# Nanobody replacements against corrinoid adenosyltransferase

Target, corrinoid adenosyltransferase: MTVNLTRIYTKLGDGGETHLGDMSRVPKTHPRIEAYGAVDELNAQLGVTLTVAGLPEAYAAWLRRVQNDLFDVGADLAVPHGGDRDRLRVHAGYTTWLEQACDEVNAGLAPLKSFVLPGGTPAAAHLHVARTVCRRAERRALGVDDGNPEVVRYLNRLSDLLFILSRGANGGDEPLWEPGASHQPPPPGAQDS

Starting nanobody, numbered sequentially along the chain: DVQLQASGGGSVQAGGSLRLSCVASQNIFERSSSGWYRQVPGSQRERVALIFGSLTFYAGSVEGRFTISRDNAKNSIYLQMNNLKPEDSAVYYCRAEKRGVYWGQGTQVTVSS

Here is the predicted structure of the unmutated complex.
């Protein structure tokens, strides 16, 4: 089926309402719309990450797969439970694949000694931004009544993958949190020579 | 310095099979982004297959016909190419990415029909 877009915009949403996937009308602040929008933003952020020089090719391939799977997540979020029984639904296999990718990258990383400061290489920094957007999308998905729990599981695991990829993109040399460091007086004689 | 040496190319009729090999001078394929690329003269090099750990990816044009594999003991990756088509004719390059990007010199595959 080819989508036929004859006009780029409409005024149907100008009054603060929009449609769910089952054609019911809801406020734009409806929890399903909030969750869908957060997933859309996450997917756009992955697109930004994919443009960054130095992103490993395996990571790029995985993120493109994730972008496609996030359309499935969005479609699942857009349809209330009890609607179209034949609609595409996110299943456990989506999350299992993320776990396999996590395990493969994590096996080559040393254990952390502290919390990570988000940043490092440009690729790692963008992966961290995507991670935090993903965590917000998960919180929004949790707010959806009668939502598919596999969506929340997927988003939770995806944030783990994005974290692990950020570590991989830093080669395991990520900056670490030093609690209270800016407010500790230097010991006598500890000044840089 | 890591050196990659690709081999196993040749001429084959459509429907045939070839197995490409890429041997590294050091252990580089374990836990690295490794794969096969191909190039026709005058075109950009295209990704054919990748392997990272147990995860694999294939270009749509080769999925179901090509299989990438790795043997860590031999510092090697392979590309098994089945049901070859004339459009698969190209120079095939292996690539590894682990603190830097390393390319093999390529091996010619020619599929006639």
């Amino acid at each position: 089926m080819t989508v036929n877009l004859t006009r780029i915009y409409t005024k149907l949403g100008d009054g603060g309402e929009t449609h769910l996937g089952d054609m019911s009308r809801v406020p734009k602040t409806h929890p399903r719309i909030e969750a869908y929008g957060a997933v859309d933003e996450l997917n756009a952020q992955l697109g930004v990450t994919l443009t960054v020089a130095g992103l490993p090719e395996a990571y790029a391939a995985w993120l493109r797969r994730v972008q496609n799977d996030l359309f499935d997540v969005g479609a699942d979020l857009a349809v209330p439970h009890g609607g179209d029984r034949d609609r595409l639904r996110v299943h456990a296999g989506y999350t299992t694949w993320l776990e396999q990718a996590c395990d493969e990258v994590n096996a080559g990383l040393a254990p952390l000694k502290s919390f990570v400061l988000p940043g490092g290489t440009p690729a790692a920094a963008h992966l961290h931004v995507a991670r935090t957007v993903c965590r917000r999308a998960e919180r929004r998905a949790l707010g959806v009544d009668d939502g598919n729990p596999e969506v929340v599981r997927y988003l939770n695991r995806l944030s783990d993958l994005l974290f692990i990829l950020s570590r991989g993109a830093n080669g395991g040399d990520e900056p670490l949190w030093e609690p209270g460091a800016s407010h500790q007086p230097p010991p006598p004689g500890a000044q840089d020579s | 310095d890591v050196q990659l040496q690709a081999s196993g190319g040749g001429s084959v009729q459509a429907g045939g099979s070839l197995r490409l090999s890429c041997v590294a001078s050091q252990n580089i394929f374990e836990r690295s982004s490794s794969g096969w690329y191909r190039q026709v003269p005058g075109s950009q090099r295209e990704r054919v297959a990748l392997i990272f750990g147990s995860l694999t990816f294939y270009a749509g044009s080769v999925e179901g016909r090509f299989t990438i594999s790795r043997d860590n003991a031999k510092n090697s990756i392979y590309l098994q190419m089945n049901n070859l088509k004339p459009e698969d004719s190209a120079v095939y390059y292996c690539r590894a990415e682990k603190r830097g990007v390393y390319w093999g010199q390529g091996t010619q595959v020619t599929v006639s029909s």

Every structure and binding outcome here is computed, and none is measured.

## Trial 1

The first replacement is phenylalanine 52 to aspartate, in the binder's CDR2 loop, where the ring rests against target Ala58, Trp62, Glu104 and Val105. The predicted verdict is greatly reduced binding. No reliable complex emerges, probably because a short, charged group leaves this largely hydrophobic patch uncovered and repels Glu104.

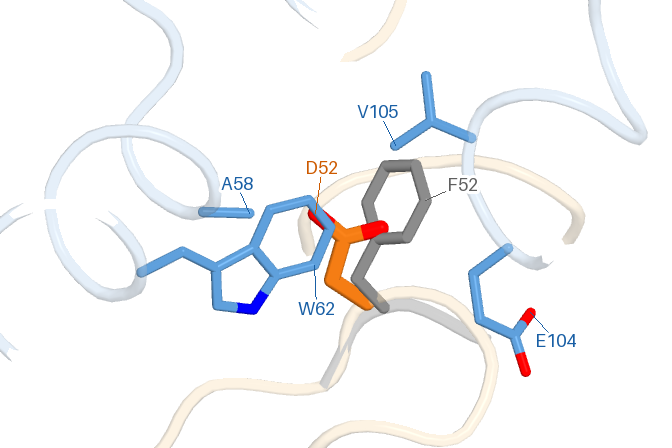
Phenylalanine 52 to aspartate, overlaid on the starting pose, with the old side chain gray, the new one orange and target Ala58, Trp62, Glu104 and Val105 blue. Throughout, dashed lines are the polar contacts of just the one model drawn; some don't hold up in repeat predictions, and the text doesn't count them.

## Trial 2

Next is serine 54 to aspartate. This CDR2 serine hydrogen-bonds to target Glu104 through both backbone and side chain. Relative to the current lead, still the starting design, the modelled association is far weaker. The binder's placement becomes uncertain, plausibly because two carboxylates now face each other.

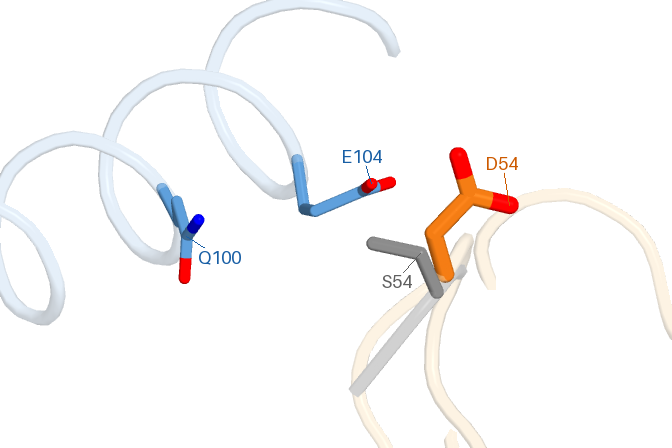
Serine 54 to aspartate, with target Gln100 and Glu104.

## Trial 3

This trial changes leucine 55 to glycine, in CDR2. The leucine lies against target Trp62, Gln100, Ala101 and Glu104. There is reason to expect much weaker binding. No convincing pose remains, suggesting that the leucine's hydrophobic bulk helps anchor the loop.

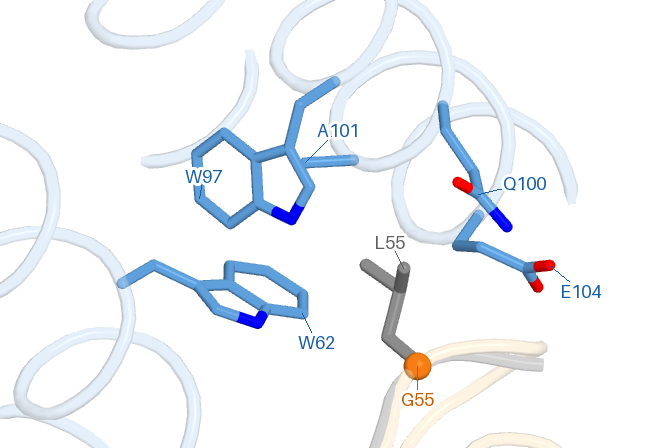
Leucine 55 to glycine, overlaid on the lead's pose, with target Trp62, Gln100, Ala101 and Glu104.

## Trial 4

The replacement is glycine 53 to leucine, at a CDR2 position that only grazes target Glu104. According to the prediction, the binder becomes far worse at holding the target. It finds no dependable position, perhaps because leucine crowds the interface or restricts the loop's backbone.

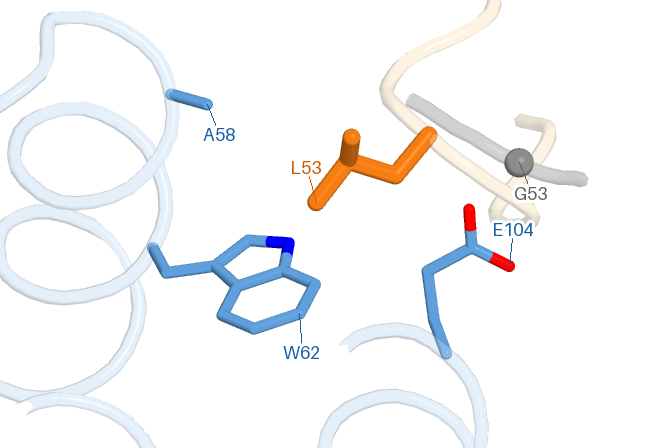
Glycine 53 to leucine, with target Ala58, Trp62 and Glu104.

## Trial 5

In the binder's CDR1, the change is arginine 31 to isoleucine. The arginine leans on target Ala107. Predicted binding afterwards is sharply reduced. The complex is poorly defined, and a branched, wholly nonpolar side chain may fit this helix surface badly.

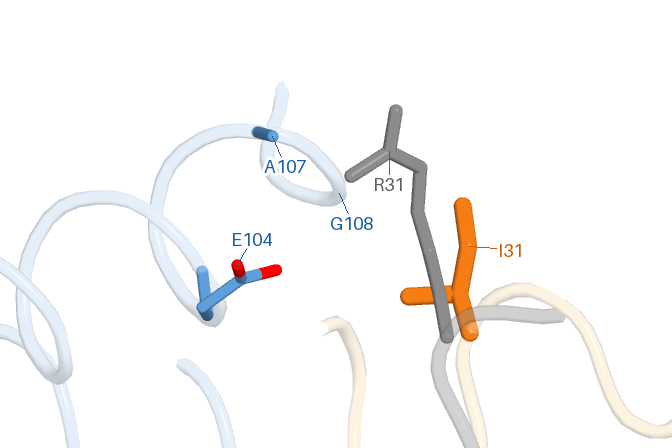
Arginine 31 to isoleucine, overlaid on the lead's pose, with target Glu104, Ala107 and Gly108.

## Trial 6

This trial takes glycine 53 to threonine, where the binder brushes target Glu104. The computed verdict is a large loss of binding. No trustworthy pose appears. Threonine offers a hydroxyl, but its branch next to the backbone may strain the loop.

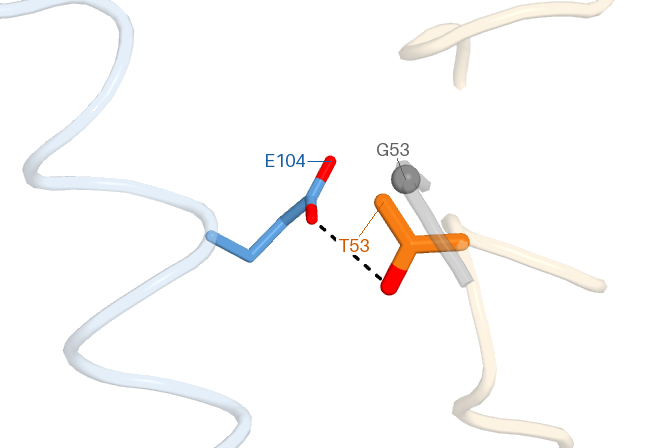
Glycine 53 to threonine, with target Glu104.

## Trial 7

The replacement is arginine 31 to histidine, at the binder's contact with target Ala107. Relative to the current lead, it strengthens the predicted association and is carried forward.

His31 meets both Ala107 and Gly108 of the target, although binder Arg95 stops packing against target Glu57. Alanine and glycine leave a shallow helix surface, where a flat ring may lie better than arginine or isoleucine.

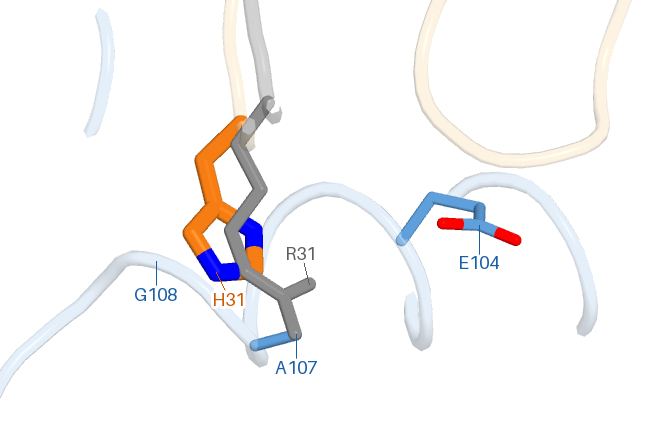
Arginine 31 to histidine, with target Glu104, Ala107 and Gly108.

## Trial 8

On the His31 lead, the change is glycine 53 to serine, beside target Glu104. Binding is expected to be much weaker. The binder again lacks a well-defined placement. Since even serine is poorly tolerated, the loop may need a backbone shape that glycine adopts most easily.

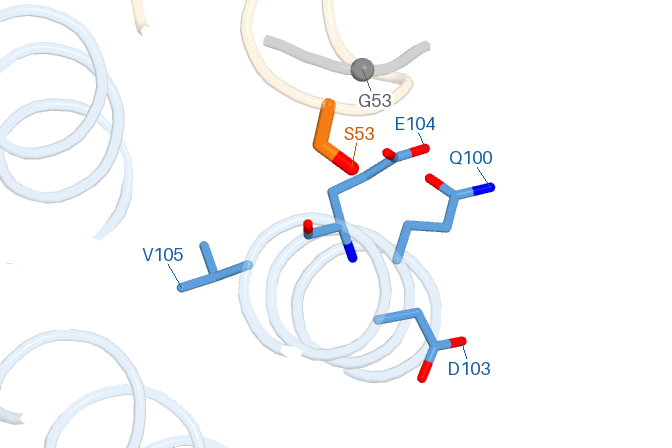
Glycine 53 to serine, overlaid on the lead's pose, with target Gln100, Asp103, Glu104 and Val105.

## Trial 9

Next is phenylalanine 52 to leucine, replacing the ring that covers target Ala58, Trp62, Glu104 and Val105. The prediction makes this binder far worse at holding the target, with no credible complex. Hydrophobicity alone seems insufficient, and the patch probably needs the breadth of an aromatic ring.

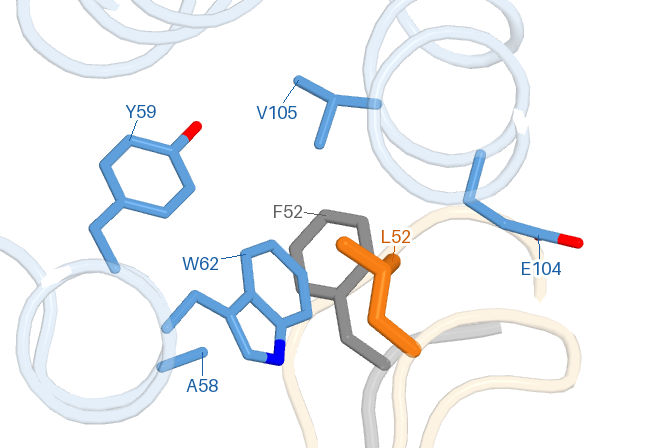
Phenylalanine 52 to leucine, with target Ala58, Tyr59, Trp62, Glu104 and Val105.

## Trial 10

This trial changes leucine 55 to isoleucine, against target Trp62, Gln100, Ala101 and Glu104. Modelled binding afterwards is essentially unchanged, and the current lead keeps leucine. Ile55 reaches the same target residues, so equal hydrophobic volume appears to serve despite different branching.

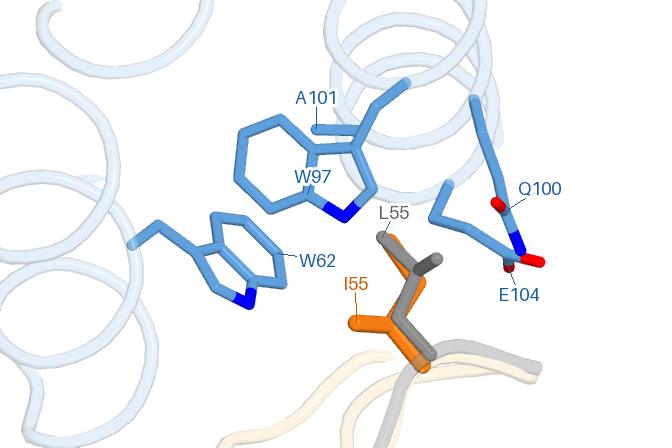
Leucine 55 to isoleucine, with target Trp62, Gln100, Ala101 and Glu104.

## Trial 11

The replacement is phenylalanine 57 to valine, in CDR2, where the ring sits against target Ala61. The predicted verdict is improved binding, and Val57 joins His31 in the current lead.

Valine keeps the Ala61 contact. Elsewhere, binder Tyr37 picks up a hydrogen bond to target Glu57, and binder Arg95 packs against that glutamate again. A compact side chain may cover the alanine adequately while letting the binder settle closer.

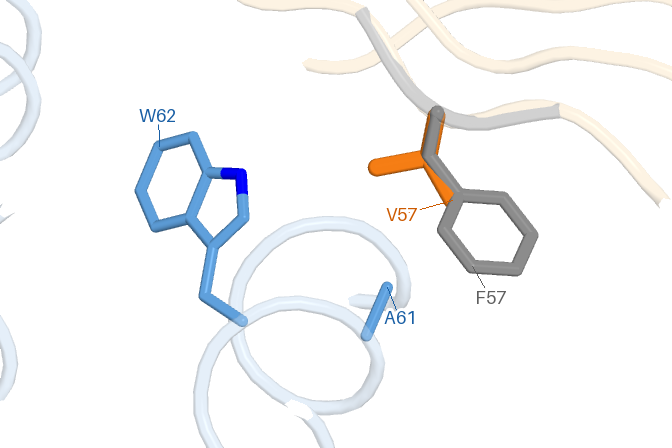
Phenylalanine 57 to valine, with target Ala61 and Trp62.

## Trial 12

The change is glycine 53 to arginine, at the binder's glancing contact with target Glu104. Relative to the current lead, the computed association weakens greatly. No reliable pose forms, despite the complementary charge. With leucine, threonine and serine faring similarly, limited space or backbone geometry is the likelier constraint.

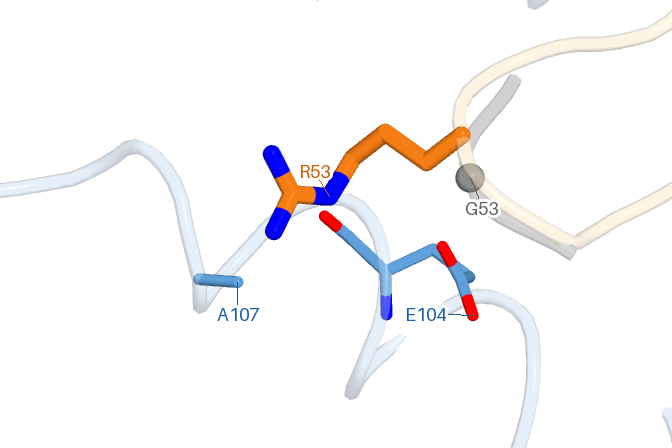
Glycine 53 to arginine, with target Glu104 and Ala107.

## Trial 13

Next is leucine 55 to valine, where the binder meets target Trp62, Gln100, Ala101 and Glu104. There is reason to expect far weaker binding. The placement turns uncertain. Isoleucine shares valine's branching and is tolerated, so the missing carbon probably leaves valine too short.

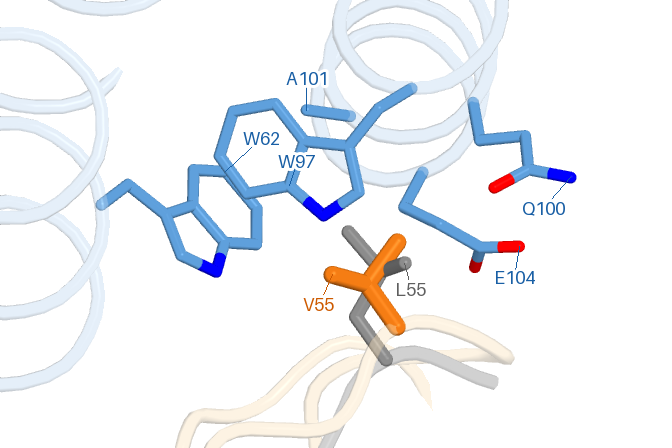
Leucine 55 to valine, with target Trp62, Gln100, Ala101 and Glu104.

## Trial 14

This trial takes serine 54 to lysine, replacing the hydroxyl that hydrogen-bonds to target Glu104. According to the prediction, the binder is no better or worse at holding the target, and serine stays. Lys54 retains the backbone hydrogen bond and lies along Glu104 without forming a salt bridge. The hydroxyl therefore seems dispensable, and aspartate's problem is more likely its charge.

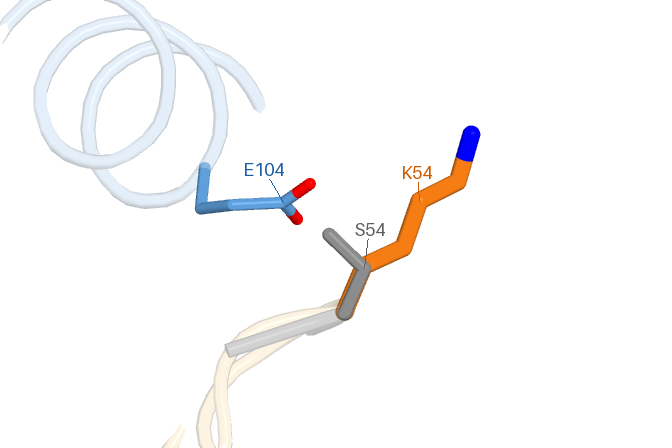
Serine 54 to lysine, with target Glu104.

## Trial 15

In CDR1, the replacement is serine 33 to proline. In the current lead, the serine only skims target Glu57 and Ala58. Predicted binding afterwards is greatly reduced. No dependable complex results, possibly because proline's rigid ring and missing amide hydrogen distort the binder's backbone.

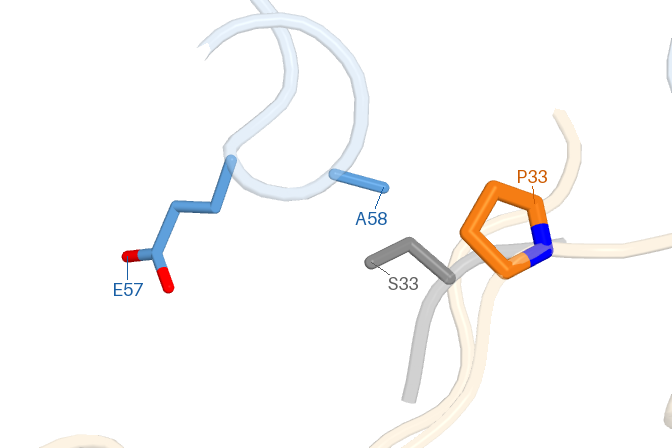
Serine 33 to proline, with target Glu57 and Ala58.

## Trial 16

The change is arginine 99 to histidine, in CDR3, where the arginine has marginal contact with target Asp173. The modelled verdict is roughly unchanged binding, so arginine stays. His99 makes no persistent target contact, while binder Glu97 takes over from Arg95 in packing against target Glu57. Position 99 appears peripheral.

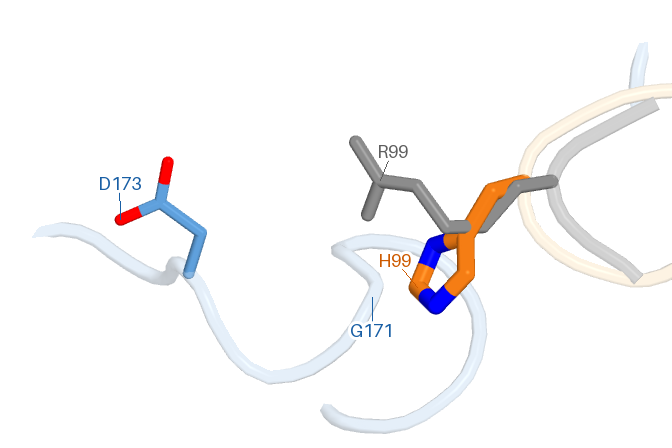
Arginine 99 to histidine, with target Gly171 and Asp173.

## Trial 17

This trial changes serine 33 to glycine, at the binder's light contact with target Glu57 and Ala58. Relative to the current lead, it strengthens the predicted association, and Gly33 is kept.

Glycine just brushes Ala58, and binder Arg95 loses its packing against target Glu57. These contacts do not explain the gain. Extra backbone freedom or clearance is possible, which would also fit the proline result.

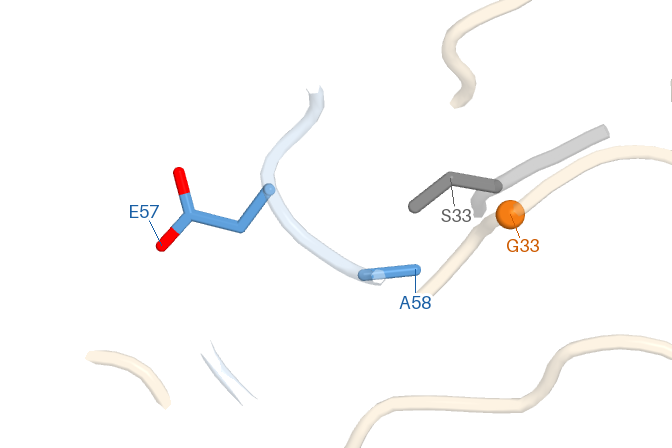
Serine 33 to glycine, with target Glu57 and Ala58.

## Trial 18

The replacement is leucine 50 to tyrosine, in CDR2, where the leucine presses against target Glu57. Binding is expected to be much weaker, and the current lead stands. No convincing pose is found, perhaps because the larger ring has no room beside the target helix.

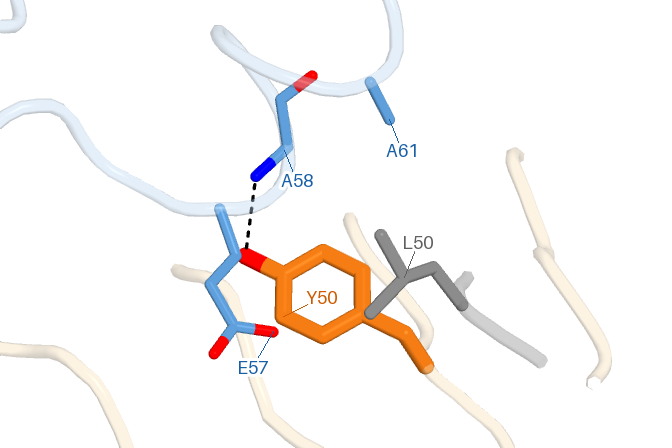
Leucine 50 to tyrosine, with target Glu57, Ala58 and Ala61.

## The best design and what the target favors

The best design combines arginine 31 to histidine, phenylalanine 57 to valine and serine 33 to glycine. It is predicted to bind far better than the start, with a confidently modelled interface.

Final sequence: DVQLQASGGGSVQAGGSLRLSCVASQNIFEHSGSGWYRQVPGSQRERVALIFGSLTVYAGSVEGRFTISRDNAKNSIYLQMNNLKPEDSAVYYCRAEKRGVYWGQGTQVTVSS

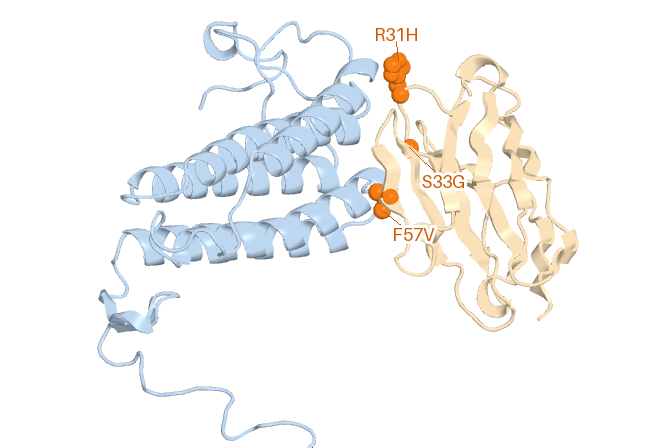
The final complex, with the target pale blue, the binder pale orange and the side chains that differ from the start as orange spheres.

The predictions favor a binder whose CDR2 carries the interface across a mostly helical site. Binder position 52 wants phenylalanine's ring over target Ala58, Trp62, Glu104 and Val105. Position 55 wants leucine or isoleucine against target Trp62, Gln100, Ala101 and Glu104. Between them, the predictions favor glycine at 53, and serine or lysine at 54, whose backbone hydrogen-bonds to target Glu104.

Around this core, they favor binder His31 over target Ala107 and Gly108, a compact Val57 on target Ala61, and glycine at 33. Binder Leu50 rests on target Glu57, while binder Glu97 meets target Pro56 and hydrogen-bonds to the backbone of target Glu57. Binder framework residue Arg47 remains near the like-charged target Arg64, an untested feature.

In the binder, the predictions argue against aspartate at 52 or 54, leucine at 52, anything smaller than leucine at 55, and added side chains at 53. They also disfavor isoleucine at 31, proline at 33 and tyrosine at 50.